Scientist: The target is a YopX protein domain-containing protein from Clostridiaceae.

Target sequence: MELFIYKTYNDWYRDKPTEIIEGEIVNLYNGLIAIDTFIDGKSYRQLFSTKNNFAMLYKLPYGFLSFAKEINIYAEVDSWKKSKPEISFKGEICEDECSEGRCVFIDENGYKHYVSLDNIYAVTYERQ

Starting minibinder sequence: RRRRRRSGEDEMTLLARVNSEKDLEELLENVERLYGKDYDADVDVKKKGDEFEVTIDLTRKRQ

Predicted complex (target, then binder):
């Protein structure tokens, strides 16, 4: 599986991954994603989070959405006041993995997104 | 996934990058939460530009 890493908002907005890392993806929860690798007889686990990456995403191997709803991301208060989100997705919020600084959702194409909220004014979505 | 289930877990190296000392503290708290019961941790931190590169060697605790 491939983990797509976006170091900055601009990389993410333009869909230009800063890094693409191949490996076995493990969700460690609490905002931690691991990639397991085996090099020269040693086991390595690389840890990634939204603390130093704006966004991360990967394709779920088994998941599909039974019901996808609009998720709107507003980078600025003016965009929010005008109801013109900088970007929108169709998907489902993973509320149990969200926190004050992180939004987690699965889009309609089966990608699971981890997005930092440090430079985001608001995220809106329909409740399930 | 593994039929033997334990041969690769006696030692493991965690690799991470963080942007600040605050985020380093959070990382170490998470590592303790995930591994502290079963593993001893040896932490090495190197500053590389604007980031800290963190290497954590986990060795399973003896009884």
């Amino acid at each position: 599986m491939e983990l797509f890493i976006y170091k900055t908002y601009n990389d993410w907005y333009r869909d230009k991954p800063t890094e693409i890392i191949e490996g076995e993806i493990v969700n460690l929860y609490n905002g931690l994603i691991a990639i397991d690798t085996f090099i020269d007889g040693k086991s390595y686990r690389q840890l990634f989070s939204t603390k130093n990456n704006f966004a991360m995403l990967y394709k779920l191997p088994y998941g599909f959405l039974s019901f996808a709803k609009e998720i709107n991301i507003y980078a600025e208060v003016d965009s929010w006041k005008k109801s013109k989100p900088e970007i929108s997705f169709k998907g489902e919020i993973c509320e149990d993995e969200c926190s004050e600084g992180r939004c987690v959702f699965i889009d309609e194409n089966g990608y699971k997104h981890y997005v930092s909220l440090d430079n985001i004014y608001a995220v809106t979505y329909e409740r399930q | 996934r593994r039929r033997r289930r334990r041969s690769g877990e006696d030692e493991m190296t965690l690799l991470a990058r963080v942007n600040s000392e605050k985020d380093l503290e959070e990382l170490l708290e998470n590592v303790e939460r995930l591994y502290g019961k079963d593993y001893d941790a040896d932490v090495d931190v190197k500053k590389k530009g604007d980031e800290f590169e963190v290497t954590i060697d986990l060795t399973r605790k003896r009884q």

The structures and binding effects here are model predictions, so experiments might show something different.

What does T to I at position 13, in the binder's first strand, do?

Colleague: It is predicted to be harmful, so the starting design stays. Binder T13 makes backbone hydrogen bonds with target S43 and R45 and rests against target Y44. Isoleucine keeps all of these, so the contacts don't explain the drop.

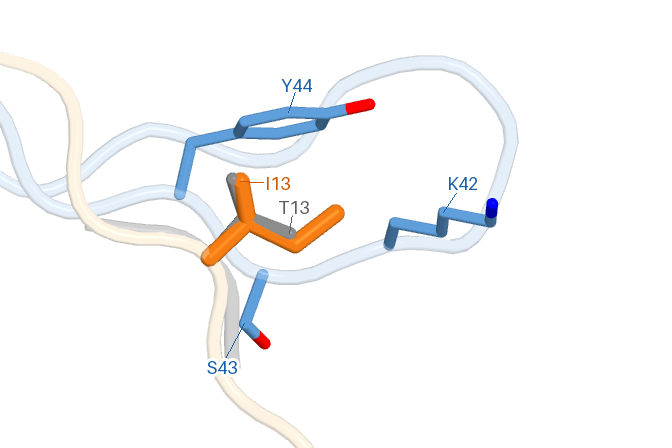
T to I at binder position 13, with the old side chain gray, the new one orange, and target K42, S43 and Y44 blue. These views use one predicted model apiece and draw its polar contacts as dashes; the text follows the consensus of the predictions, so the two can differ.

Scientist: What about its neighbor, M to L at position 12?

Colleague: Predicted affinity is higher, and this becomes the best design so far. Leucine lies against target R45, as methionine did. In the binder's first helix, R33 gains a contact with target Y29, while N30 loses one with target L32. A less flexible hydrophobic side chain may settle more easily here, though the contacts give no clear cause.

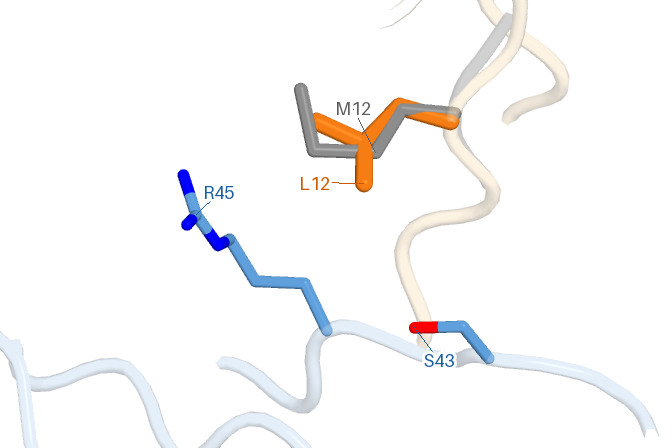
M to L at binder position 12, with target S43 and R45.

Scientist: With L12 in place, how does D to N at position 23, in the first helix, fare?

Colleague: That variant is more likely to bind, by the model, and the change is carried forward. Aspartate only grazed target K51. Asparagine hydrogen bonds to the backbone of K51 and to target N52. Its amide can donate hydrogen bonds, which a charged aspartate cannot, and that probably suits this target loop. Along the strand, binder L12 picks up contacts with target S43 and Y44, and the backbone bond between binder T13 and target S43, seen in the starting design, returns.

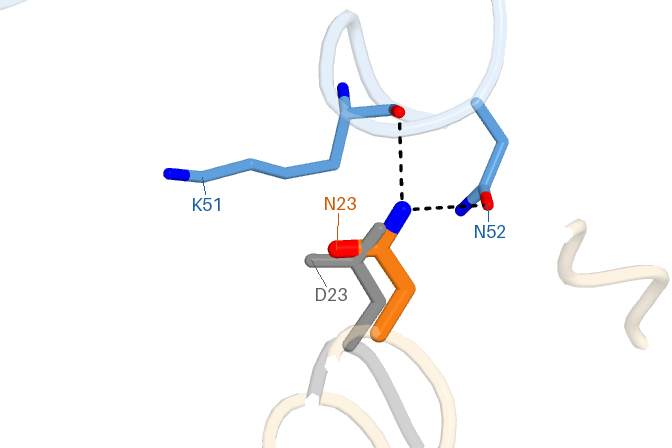
D to N at binder position 23, with target K51 and N52.

Scientist: Building on L12 and N23, what happens with R to P at position 17, in the first strand?

Colleague: Predicted affinity is much lower, so R17 stays. The arginine forms a salt bridge with target E19, although it also sits near the like charge of target K7. Proline touches target F48 instead, and binder V18 loses its contact with target N52. The missing salt bridge may be part of the cost. Proline also lacks a backbone NH and restricts the chain's shape, which could distort the strand.

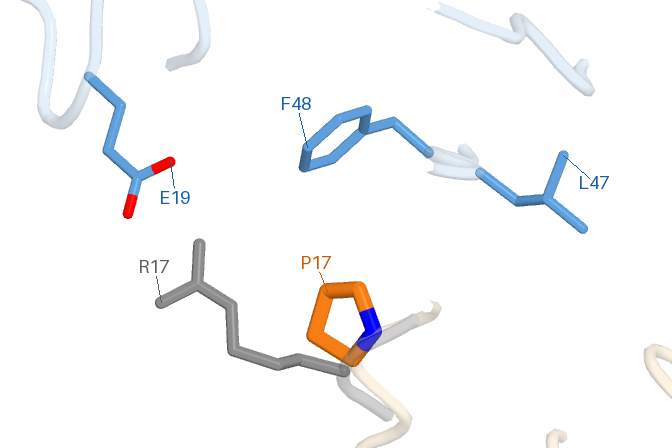
R to P at binder position 17, with target E19, L47 and F48.

Scientist: And Y to Q at position 35, in the first helix?

Colleague: This is expected to hurt badly, and it is dropped. Binder Y35 hydrogen bonds to target R45. With glutamine, the model cannot place the binder reliably, so there are no new contacts to interpret. Glutamine can form hydrogen bonds too, which suggests that tyrosine's reach or its rigid aromatic ring matters beyond simply having a polar tip.

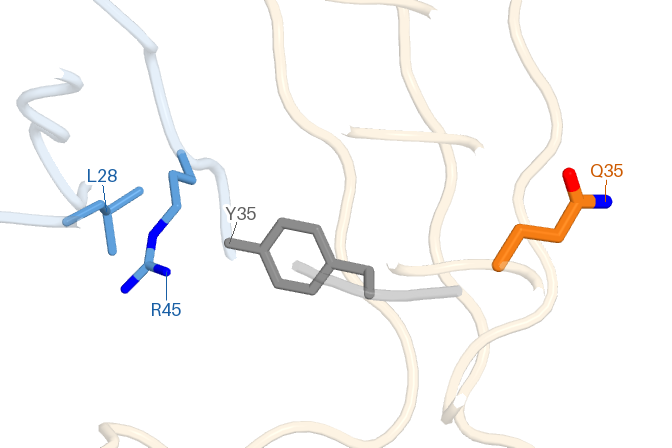
Y to Q at binder position 35, laid onto the earlier design's pose, with target L28 and R45.

Scientist: Back in the first strand, what does L to D at position 14 do?

Colleague: The variant is far inferior to the best design so far by the score. Binder L14 lies against target R45, between residues that pair with the target's backbone, and the aspartate variant has no dependable docked arrangement. An acid near an arginine might look attractive, but the likely need here is nonpolar bulk. Aspartate is costly to remove from water and is a poor strand former.

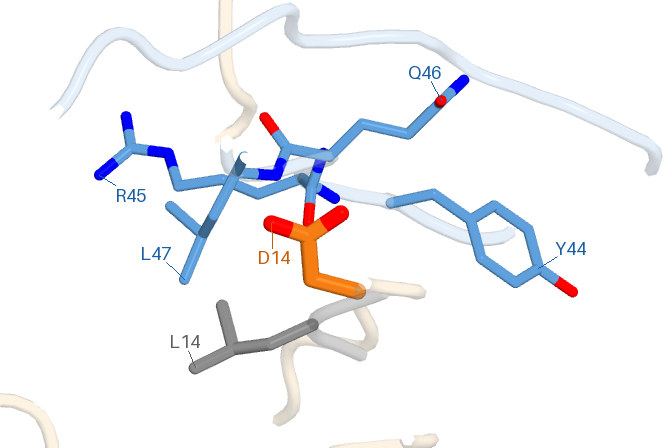
L to D at binder position 14, laid onto the earlier design's pose, with target Y44, R45, Q46 and L47.

Scientist: How about L to V at position 27, in the first helix?

Colleague: By the model, it is much less likely to bind, so leucine is kept. Binder L27 only brushes target L47, and valine makes no consistent contact with the target. Losing so light a touch hardly explains so large an effect. Valine is shorter and less comfortable in a helix, so it may also disturb how the binder's own fold supports the interface.

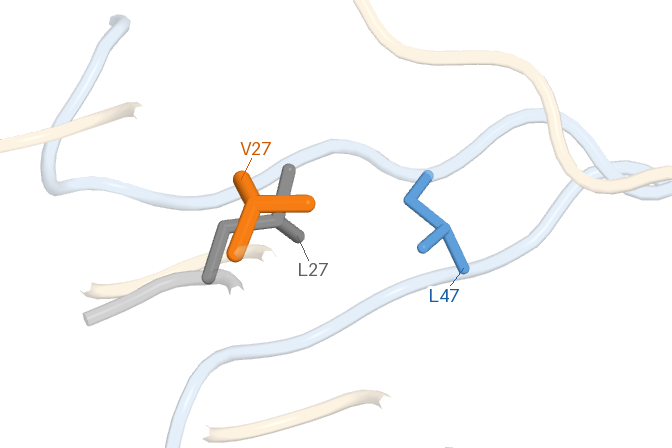
L to V at binder position 27, with target L47.

Scientist: What comes of A to E at position 16, in the first strand?

Colleague: That change is predicted to be very harmful, and A16 remains. Alanine makes only glancing contact with target L47, yet with glutamate the binder's placement becomes uncertain. My inference is that there is little room for a longer, charged side chain beside that hydrophobic residue. A position can make little contact and still restrict what fits there.

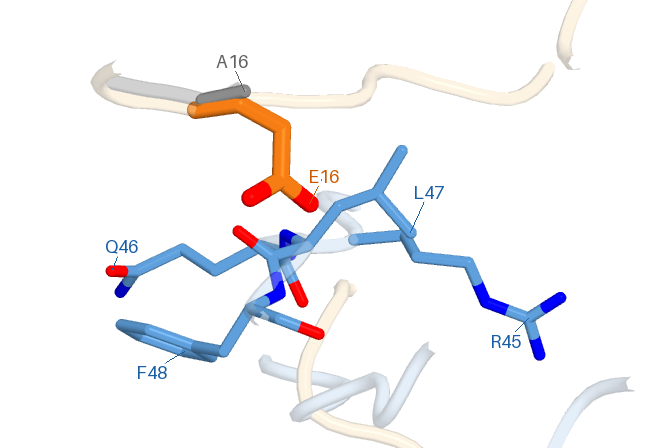
A to E at binder position 16, laid onto the earlier design's pose, with target R45, Q46, L47 and F48.

Scientist: And L to Y at position 15, in the same strand?

Colleague: It gives far lower predicted affinity, so the best design so far stands. Binder L15 nestles against target Y44 and Q46, while its backbone hydrogen bonds with those of target R45 and L47. The tyrosine variant yields no trustworthy complex. Tyrosine generally suits strands, so the trouble may be fit: a large ring in leucine's place could keep the backbones from pairing.

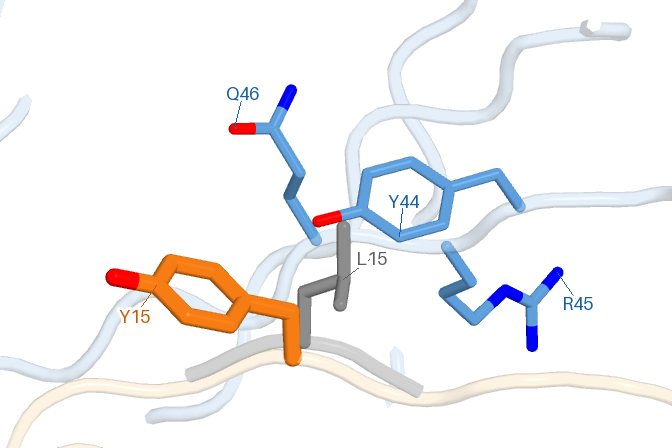
L to Y at binder position 15, with target Y44, R45 and Q46.

Scientist: What about K to R at position 47, in the binder's second strand?

Colleague: It is predicted to be harmless but brings no gain, so lysine stays. Neither side chain keeps up a contact with the target. Both are positively charged, and it seems reasonable that such a similar replacement away from the interface matters little.

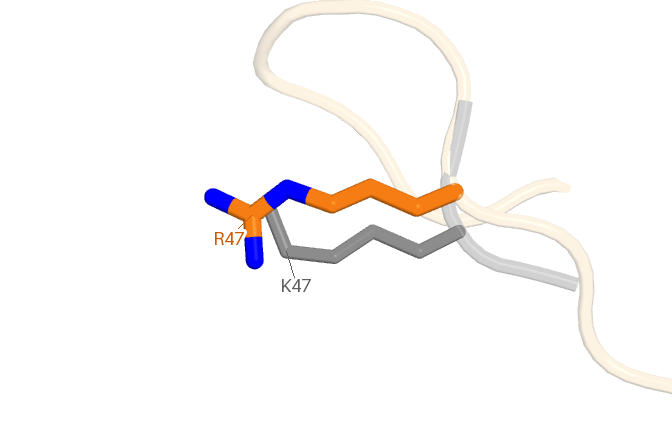
K to R at binder position 47, with no target residue close enough to be drawn.

Scientist: How does R to K at position 33, in the first helix, compare?

Colleague: Predicted affinity is about the same, and the change is not adopted. In the best design so far, binder R33 hydrogen bonds to target Y29, whereas lysine has no lasting contact with the target. That bond apparently adds little, perhaps because water can satisfy the same groups.

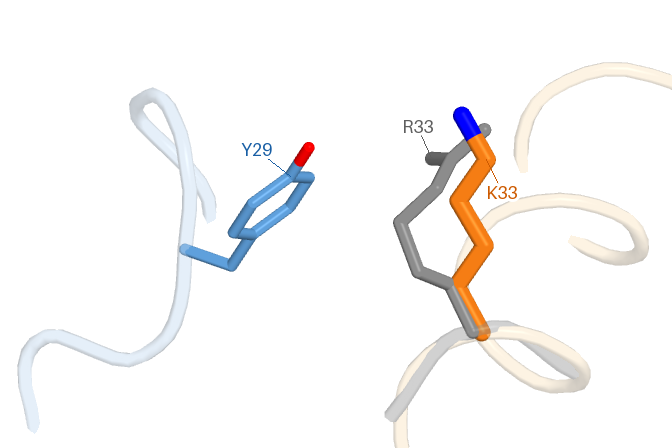
R to K at binder position 33, with target Y29.

Scientist: What does L to S at position 15 do?

Colleague: Serine is expected to hurt a great deal, so L15 is retained. Where leucine has side-chain contacts with target Y44 and Q46 and backbone bonds with target R45 and L47, serine leaves the model unsure how the proteins meet. Small, polar serine and large, aromatic tyrosine both fare poorly, which suggests that the site needs a hydrophobic side chain of about leucine's size and shape.

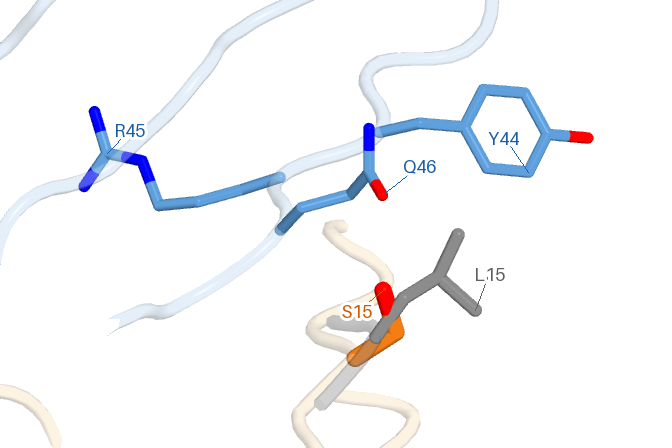
L to S at binder position 15, with target Y44, R45 and Q46.

Scientist: And E to L at position 51, in the binder's third strand?

Colleague: The variant is about level by the score, and glutamate stays. Binder E51 forms a salt bridge with target K7, which leucine gives up without finding another partner. Binder R17 also ceases to sit close to the positive charge of K7. Losing an attraction and a repulsion together may even out, or the bridge may simply be worth little.

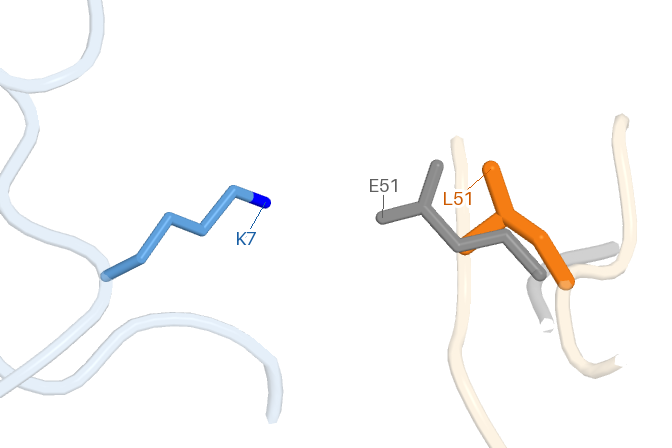
E to L at binder position 51, with target K7.

Scientist: What happens with L to V at position 12?

Colleague: The binder is less likely to bind, by the model, so L12 is kept. Leucine sits against target S43 and Y44, while valine only skims target S43 and R45. Both are hydrophobic, so valine probably lacks the reach. Since the longer methionine also trails leucine, shape seems to count as well as length.

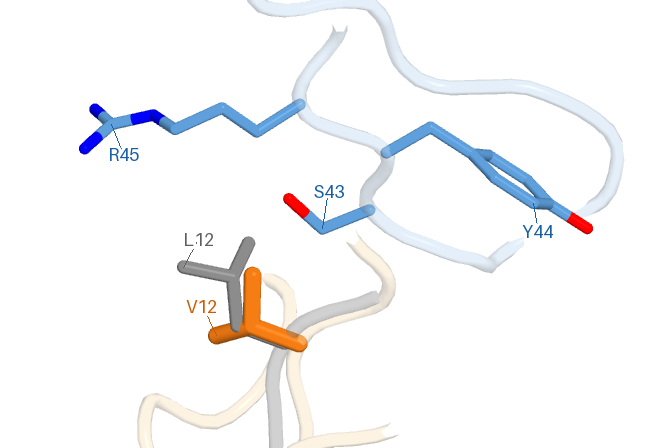
L to V at binder position 12, with target S43, Y44 and R45.

Scientist: How about N to D at position 30, in the binder's first helix?

Colleague: This is predicted to be helpful, and it joins L12 and N23 in the best design so far. Just before the change, binder N30 is again resting against target L32. Aspartate touches target L32 and K51 only lightly. A negative charge near that lysine could be favorable, but no salt bridge appears, so the contacts don't establish the reason.

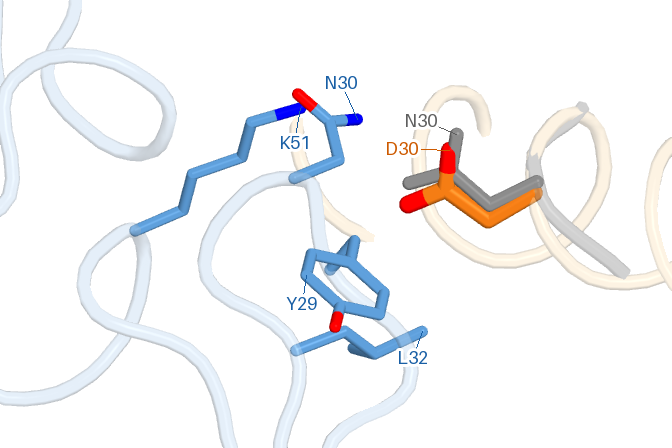
N to D at binder position 30, with target Y29, N30, L32 and K51.

Scientist: With L12, N23 and D30 present, what does T to I at position 13 do?

Colleague: Predicted affinity is essentially unchanged, so threonine stays. Isoleucine again preserves the backbone bonds with target S43 and R45 and the contact with target Y44, though binder N23 loses its packing against target N52. The same change is predicted to be harmful in the starting design, so its cost seems to depend on the surrounding sequence. In neither setting does it help.

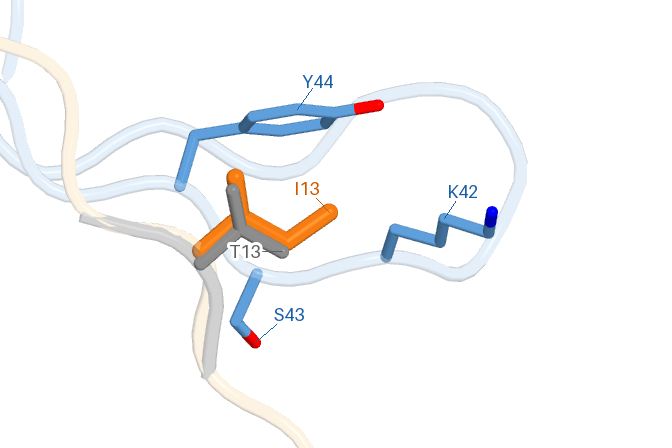
T to I at binder position 13, with target K42, S43 and Y44.

Scientist: Which design is best overall?

Colleague: The one combining M to L at position 12, D to N at position 23 and N to D at position 30. It is far superior to the start by the score, and its interface is predicted with confidence.

Final sequence: RRRRRRSGEDELTLLARVNSEKNLEELLEDVERLYGKDYDADVDVKKKGDEFEVTIDLTRKRQ

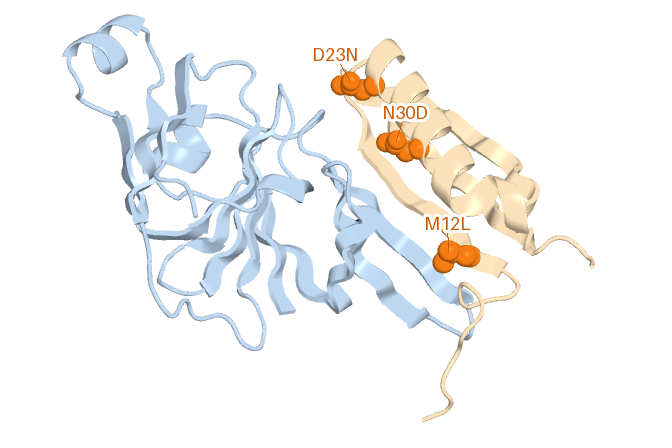
The whole final complex, with the target pale blue, the binder pale orange, and the side chains that differ from the start as orange spheres.

Scientist: So what does this target want from a binder?

Colleague: The predictions favor a strand that pairs with the target's strand from S43 to L47, through the backbone of binder positions 13 and 15. Along it they prefer leucine at 12, 14 and 15, a small alanine at 16, and arginine at 17, which reaches target E19. Threonine at 13 does at least as well as isoleucine.

In the binder's helix, they favor asparagine at 23 to hydrogen bond with the target loop at K51 and N52, leucine at 27, aspartate at 30, and tyrosine at 35 to reach target R45. Binder E26 forms a salt bridge with target K51, and binder V18 and N19 meet target N52, though no variant tests those positions. The particular changes at binder positions 33, 47 and 51 make little predicted difference.

The predictions argue against acidic residues at binder positions 14 and 16, proline at 17, a much larger or a small polar side chain at 15, shortening leucine to valine at 12 or 27, and trading the ring at 35 for glutamine.